# What a DUF2508 Protein Asks of a Minibinder

The target is a DUF2508 domain-containing protein from Clostridiaceae; the sequence shown may be one domain of it.

Target sequence: MDRRLILDVVFEKIQYTNEQKEIMYAIEDAKEEWDSANSMFQLVKDPQLIDYAIHKENAAKSKYLFYLAKAKELGICMNLGYTIEKG

Starting minibinder sequence: SEEALIEEVRETIQQIEEKLRELKRVKRARRRGGGSEEAIAALIAEVGQLLNSLSSKLFRVGPLMPGSPEALRLLDQLQALRQSAAEFIREKAA

A model of the two together, with the target as the first chain:
Amino acid sequence: MDRRLILDVVFEKIQYTNEQKEIMYAIEDAKEEWDSANSMFQLVKDPQLIDYAIHKENAAKSKYLFYLAKAKELGICMNLGYTIEKG
Amino acid sequence: SEEALIEEVRETIQQIEEKLRELKRVKRARRRGGGSEEAIAALIAEVGQLLNSLSSKLFRVGPLMPGSPEALRLLDQLQALRQSAAEFIREKAA
């Protein structure tokens, strides 16, 4: 949600196609899903929930890598967060 | 800088590896009548925090080095470290 708000600001400044925007949103969703899995891992004492957190992390990683590769194919610059932090 | 971020990633990995080695030592000591359950729980919590920190740093590295073999290796390493930590959590719960 907060990650999508950052993209909304970027899209006001830079024109992307709808396909490009969907790829960028999917990458941010994967990062959020990954953060959720990390938080669950820290809080969990039940072995079944540990396994679920690991599977959730693996799924988020796969999604992230898939859409990052798609972004590279389309020439999307994915270092905007780095640029904003430096700027 | 990109180099500084990669170095932070490497340092965090080293910290996790050291904590996992310490976990192994404390677990071994507990089997021989030493060590404490509280010490194991504290080390597990520290590893979790370091793994979360590593994930956050890797999200910053990925966009800077898309498709890079080094970035992919670091992501795989995070997964391996998480699996190693989970082994200690599963054994503690058993």

Every structure and every outcome below is computed from modelled complexes of target and binder; none has been measured.

## Trial 1: R82N

Problem: Binder Arg82 sits in helix 3. What happens when this long, positively charged side chain becomes a short, neutral asparagine?

Solution: R82N ranks worse, and the baseline stays as it is. In the baseline, Arg82 forms a salt bridge with target Glu57, hydrogen-bonds to target Asn38 and packs against target Phe41. The variant's modelled pose is too uncertain to read new contacts from. A likely factor is that asparagine has no charge to offer Glu57.

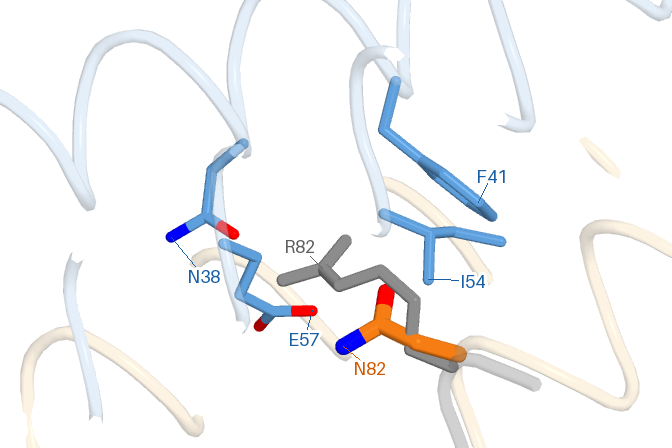
Close-up of R82N laid onto the earlier design's pose, with the old side chain in gray, the new one in orange and target residues Asn38, Phe41, Ile54 and Glu57 in blue. Only one of the repeated predictions is pictured each time, with dashes for its possible hydrogen bonds; the text follows the consensus of the predictions, so the two can differ.

## Trial 2: G48A

Problem: Gly48, in helix 2 of the binder, has no side chain. Does adding a single methyl group, the smallest possible step up, change anything?

Solution: The mutation leaves the ranking about where it was, so glycine stays in the baseline. Gly48 makes only slight contact with target Phe41 and Gln42, and the alanine model is not settled enough to show what replaces it. With so small a change in size at so light a contact, a flat result is unsurprising.

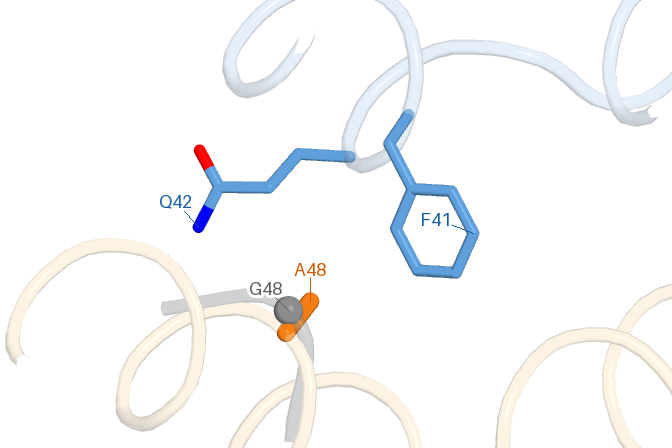
Close-up of G48A with target residues Phe41 and Gln42.

## Trial 3: Q79E

Problem: Gln79 is in helix 3. Glutamate has nearly the same shape but carries a negative charge. Is the charge useful here?

Solution: Predicted affinity is essentially unchanged, and the baseline keeps glutamine. Gln79 hydrogen-bonds to target Asn58 and Lys61; Glu79 trades these for a salt bridge with Lys61. Contacts elsewhere shift too, with some packing gained and some lost. Perhaps the new charge pairing merely compensates for the lost hydrogen bonds.

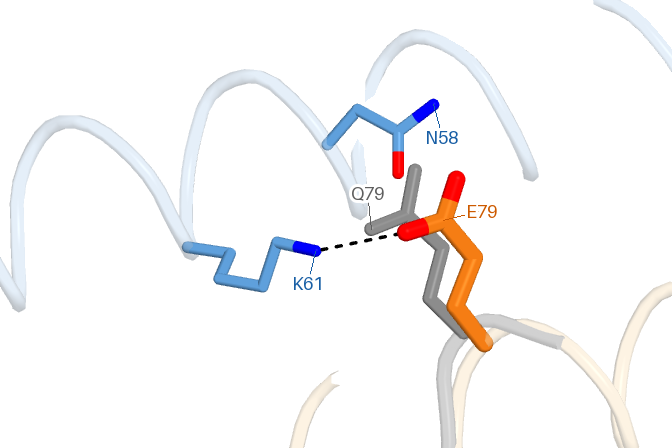
Close-up of Q79E with target residues Asn58 and Lys61.

## Trial 4: R90A

Problem: Arg90 lies near the end of helix 3. Can the binder do without its long, charged side chain, keeping only alanine's methyl group?

Solution: R90A is predicted to destabilize the complex, so it is not carried forward. Arg90 forms a salt bridge with target Asp51. Alanine cannot, and its modelled pose is too unsure to reveal any substitute contact. Loss of the charge pairing is the simplest inference.

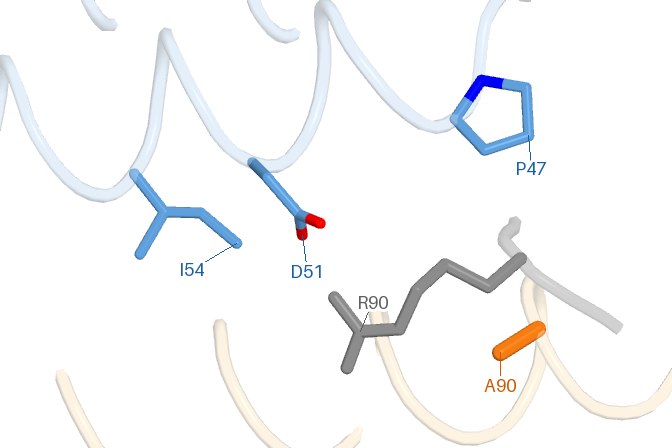
Close-up of R90A laid onto the earlier design's pose, with target residues Pro47, Asp51 and Ile54.

## Trial 5: R90L

Problem: Alanine removes both charge and bulk at position 90. Would leucine, which is neutral but larger and oily, do better there than arginine?

Solution: It ranks worse than the baseline, which still carries Arg90. The salt bridge to target Asp51 is again the contact at stake, and the leucine model gives no dependable picture of new packing. Restoring some bulk does not rescue the position, which fits the idea that the positive charge matters.

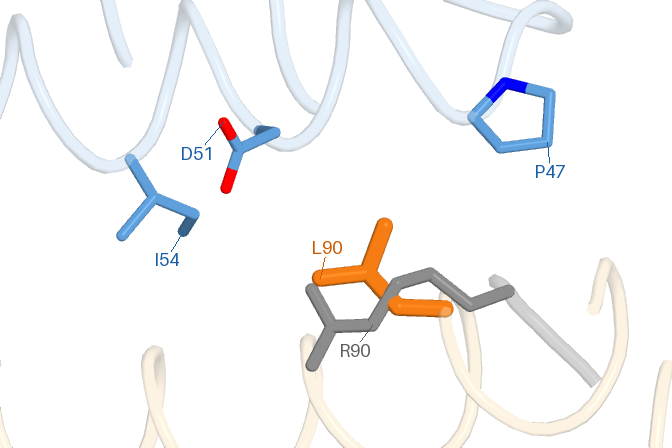
Close-up of R90L with target residues Pro47, Asp51 and Ile54.

## Trial 6: N52T

Problem: Asn52 is in helix 2. Threonine is also polar, but swaps the amide for a hydroxyl and a methyl group. Is that a better fit?

Solution: Predicted affinity is higher, and N52T joins the baseline. Asn52 packs against target Asn38. Thr52 keeps that packing and adds a hydrogen bond to target Gln42. The extra polar contact, made without giving up the old one, plausibly accounts for the gain.

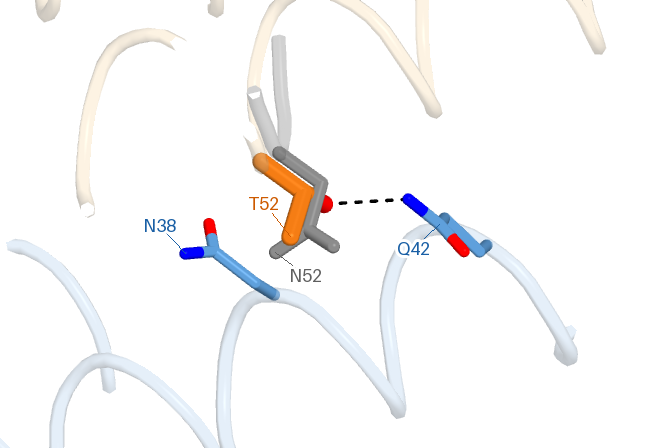
Close-up of N52T with target residues Asn38 and Gln42.

## Trial 7: R90Y

Problem: Back at position 90 in helix 3, now with Thr52 in the baseline. Could tyrosine, which is large, aromatic and able to hydrogen-bond, stand in for arginine?

Solution: R90Y ranks far worse and is dropped. Arg90's salt bridge with target Asp51 is once more what the baseline stands to lose, and the tyrosine pose is too uncertain to show a replacement. Tyrosine is normally uncharged, so it shares the shortcoming of alanine and leucine; its bulky ring may add to the trouble.

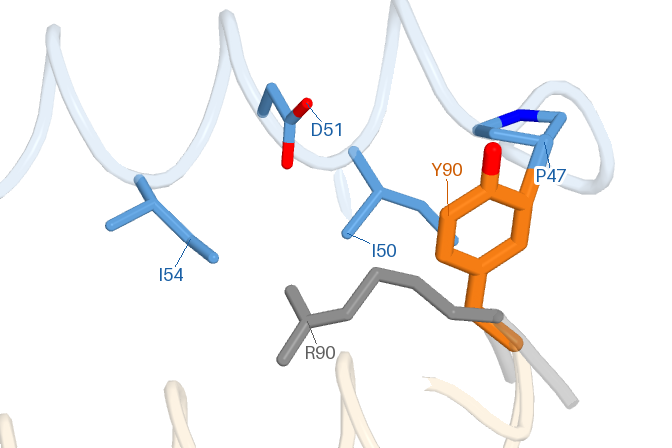
Close-up of R90Y with target residues Pro47, Ile50, Asp51 and Ile54.

## Trial 8: P66A

Problem: Pro66 sits in the loop between helices 2 and 3 of the binder. Does it matter whether this residue is proline or the more flexible alanine?

Solution: The mutation is predicted to destabilize the complex by a large margin, and proline stays. Yet Pro66 has only a glancing contact with target Lys72, and the variant yields no trustworthy pose. The contacts therefore do not explain the size of the drop. One possibility is that proline's stiffness helps hold the loop in shape.

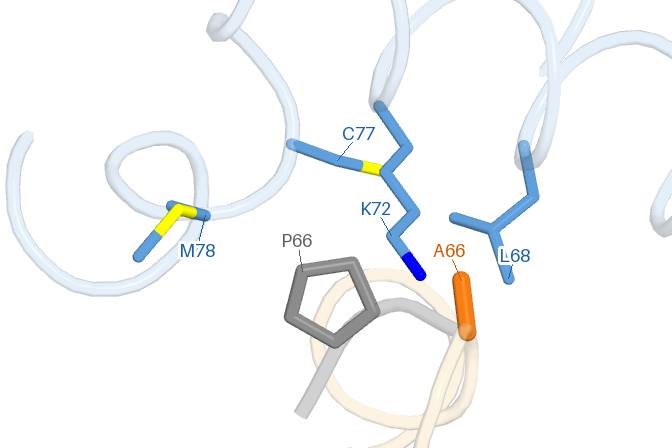
Close-up of P66A laid onto the earlier design's pose, with target residues Leu68, Lys72, Cys77 and Met78.

## Trial 9: F59M

Problem: Phe59 is in helix 2. Methionine is also nonpolar, but flexible and without an aromatic ring. Which does the target prefer?

Solution: Methionine ranks better and becomes part of the baseline. Phe59 packs against target Lys31 and Trp34, and Met59 keeps both contacts. The residue's backbone also gains a hydrogen bond to target Tyr64. A flexible side chain may settle beside Lys31 and Trp34 more easily than a rigid ring.

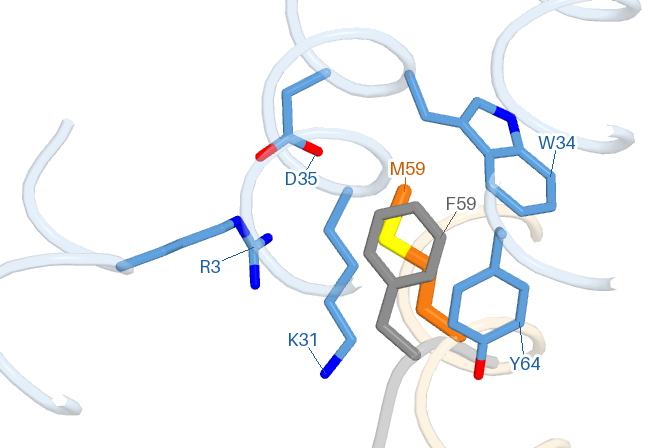
Close-up of F59M with target residues Arg3, Lys31, Trp34, Asp35 and Tyr64.

## Trial 10: G48A on the updated baseline

Problem: The baseline now carries Thr52 and Met59, both in the same helix as Gly48. Does the extra methyl group at position 48 count for more in this setting?

Solution: The ranking barely moves, and glycine is kept. Gly48 makes a backbone hydrogen bond to target Gln42; Ala48 instead packs against Phe41 and Gln42. Meanwhile, binder Ala86 loses its packing on Phe41. These modest exchanges may simply offset one another.

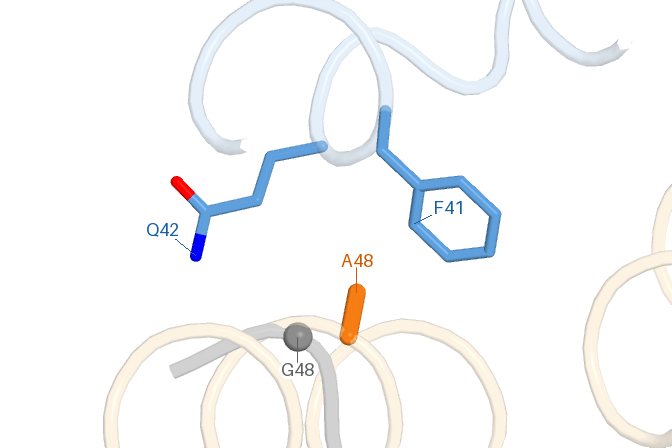
Close-up of G48A on the updated baseline, with target residues Phe41 and Gln42.

## Trial 11: L58K

Problem: Leu58 is an oily residue in helix 2. What does a long, positively charged lysine do in its place?

Solution: L58K ranks far worse, leaving the baseline untouched. Leu58 only grazes target Tyr64, and the lysine variant has no reliable modelled pose, so interface contacts cannot account for so large a loss. It may be that the charge disrupts nonpolar packing within the binder itself, but that is a guess.

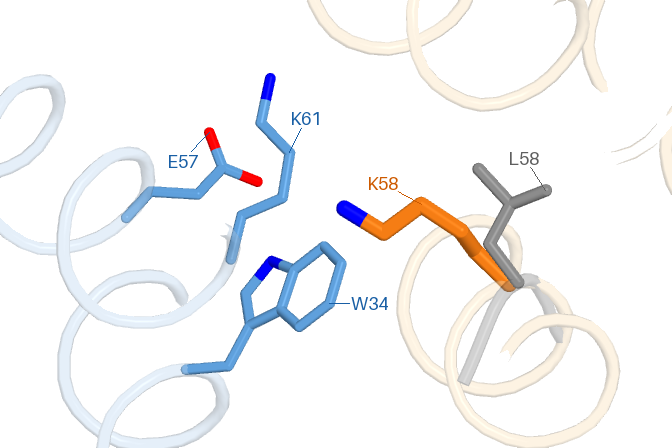
Close-up of L58K laid onto the earlier design's pose, with target residues Trp34, Glu57 and Lys61.

## Trial 12: R60F

Problem: Arg60, also in helix 2, is long and charged. Would an aromatic phenylalanine make more of this spot?

Solution: Predicted affinity is lower, and Arg60 remains. Both side chains pack against target Tyr82, so the direct contact does not explain the result. Elsewhere, the backbone hydrogen bond from Gly48 to target Gln42 and the packing of Ala86 on target Phe41 disappear. Whether those losses cause the drop or merely accompany it is unclear.

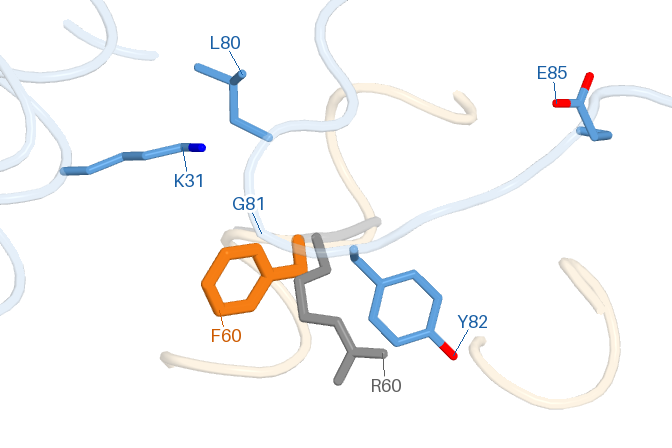
Close-up of R60F with target residues Lys31, Leu80, Gly81, Tyr82 and Glu85.

## Trial 13: I89K

Problem: Ile89 lies in helix 3. Can a lysine, with its long carbon chain ending in a positive charge, replace a compact oily side chain?

Solution: I89K is predicted to stabilize the complex by a large margin, and it enters the baseline. Ile89 packs against target Phe41 and Ile50. Lys89 retains both contacts while its side chain hydrogen-bonds to the target backbone at Phe41 and Val44. Lysine can plausibly do both jobs, using its carbon chain for packing and its charged end for polar contact. Other contacts rearrange as well: Ala45 and Gln49 gain backbone hydrogen bonds to target Gln42, while Thr52 loses its own bond to that residue.

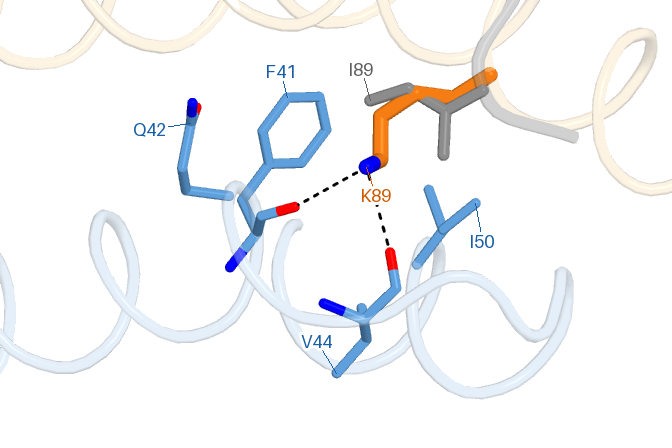
Close-up of I89K with target residues Phe41, Gln42, Val44 and Ile50.

## Trial 14: R82K

Problem: Asparagine at position 82 removed the charge. Lysine keeps it, in a slimmer side chain. Is a positive charge enough?

Solution: No: R82K ranks far worse, and arginine stays. The puzzle is that Lys82 still forms the salt bridge with target Glu57, hydrogen-bonds to Asn38 and packs on Phe41. Its packing moves from Ile54 to Glu57, and a few contacts elsewhere are lost, including that of Thr52 with Asn38. None of this clearly explains so large a fall.

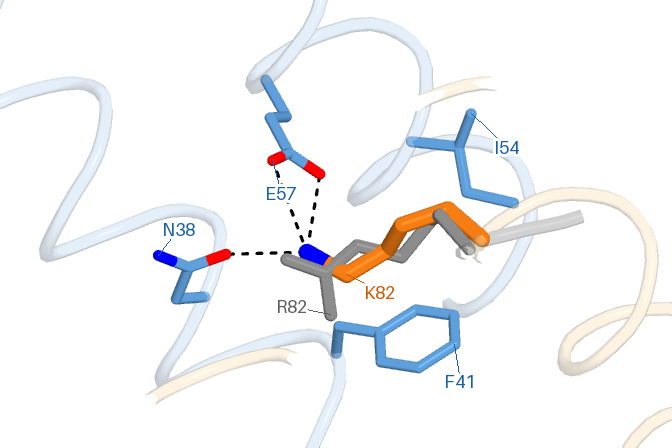
Close-up of R82K with target residues Asn38, Phe41, Ile54 and Glu57.

## Trial 15: Q79N

Problem: Asparagine has the same amide group as Gln79 on a shorter side chain. Does the lost length matter in helix 3?

Solution: The outcome is nearly level with the baseline, which keeps glutamine. Gln79 hydrogen-bonds to target Lys61, whereas Asn79 makes only faint contact with Asn58 and Lys61. The shorter reach probably explains the lost bond, but that bond seems to contribute little to the predicted ranking.

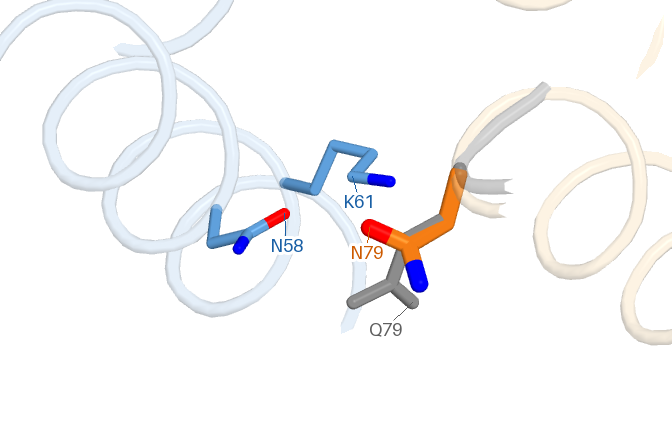
Close-up of Q79N with target residues Asn58 and Lys61.

## Trial 16: M59L

Problem: Met59 replaced a phenylalanine. Would leucine, another nonpolar side chain but shorter and branched, serve equally well?

Solution: Leucine ranks worse, so Met59 holds its place. Leu59 still packs against target Lys31 and Trp34 and adds packing on Tyr64, but the backbone hydrogen bond to Tyr64 is gone. Ser55 also stops packing on Trp34. Methionine's longer, more flexible chain may suit this spot better than either alternative.

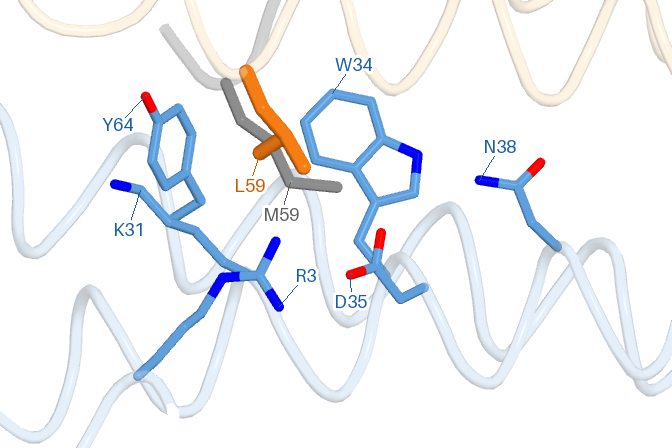
Close-up of M59L with target residues Arg3, Lys31, Trp34, Asp35, Asn38 and Tyr64.

## Trial 17: G48A with Lys89 present

Problem: Lys89 is now in the baseline, and contacts around target Gln42 have changed. Does alanine at position 48 of helix 2 behave differently?

Solution: Once again the mutation makes no real difference, and Gly48 is retained. Glycine just touches target Gln42, while Ala48 packs against Phe41 and Gln42. Thr52 regains its hydrogen bond to Gln42, but Ala45 and Gln49 lose theirs. The gains and losses plausibly cancel.

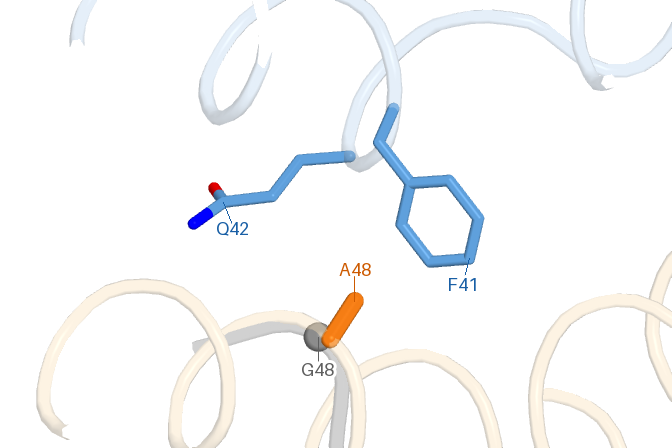
Close-up of G48A in the baseline containing Lys89, with target residues Phe41 and Gln42.

## The final design

The overall best is the baseline carrying N52T + F59M + I89K, which ranks far better than the starting design.

Final minibinder sequence: SEEALIEEVRETIQQIEEKLRELKRVKRARRRGGGSEEAIAALIAEVGQLLTSLSSKLMRVGPLMPGSPEALRLLDQLQALRQSAAEFKREKAA

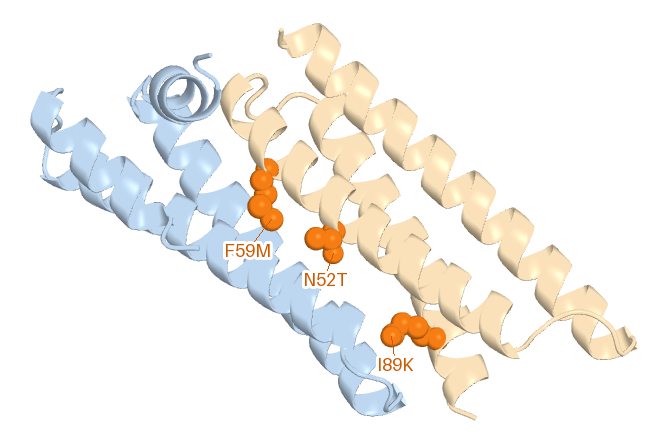
The whole final complex, with the target in pale blue, the binder in pale orange and the side chains that differ from the start as orange spheres.

## What this target wants from a binder

The predictions favor a binder that presents two helices, mixing nonpolar packing with well-placed positive charge.

On helix 3, keep arginine at 90, where it faces target Asp51; all three uncharged replacements rank worse. Keep arginine at 82, near Glu57 and Asn38, too. Lysine fares badly there despite preserving the main contacts, so charge alone is not enough. At 89, favor a long side chain that can pack on Phe41 and Ile50 and also reach polar backbone: lysine brings the largest single gain.

On helix 2, favor flexible, nonpolar methionine at 59, beside Lys31 and Trp34, over phenylalanine or leucine. A small polar threonine at 52 suits Asn38, though its hydrogen bond to Gln42 comes and goes between models.

Avoid lysine at 58, alanine at 66 and phenylalanine at 60, even though the contacts do not fully explain why. Positions 48 and 79 tolerate the small changes tried, so they look like poor places to seek large gains. Leu72, Leu75, Ala85 and Ala93 also pack against the target in the final model, but they were never varied, so their importance remains open.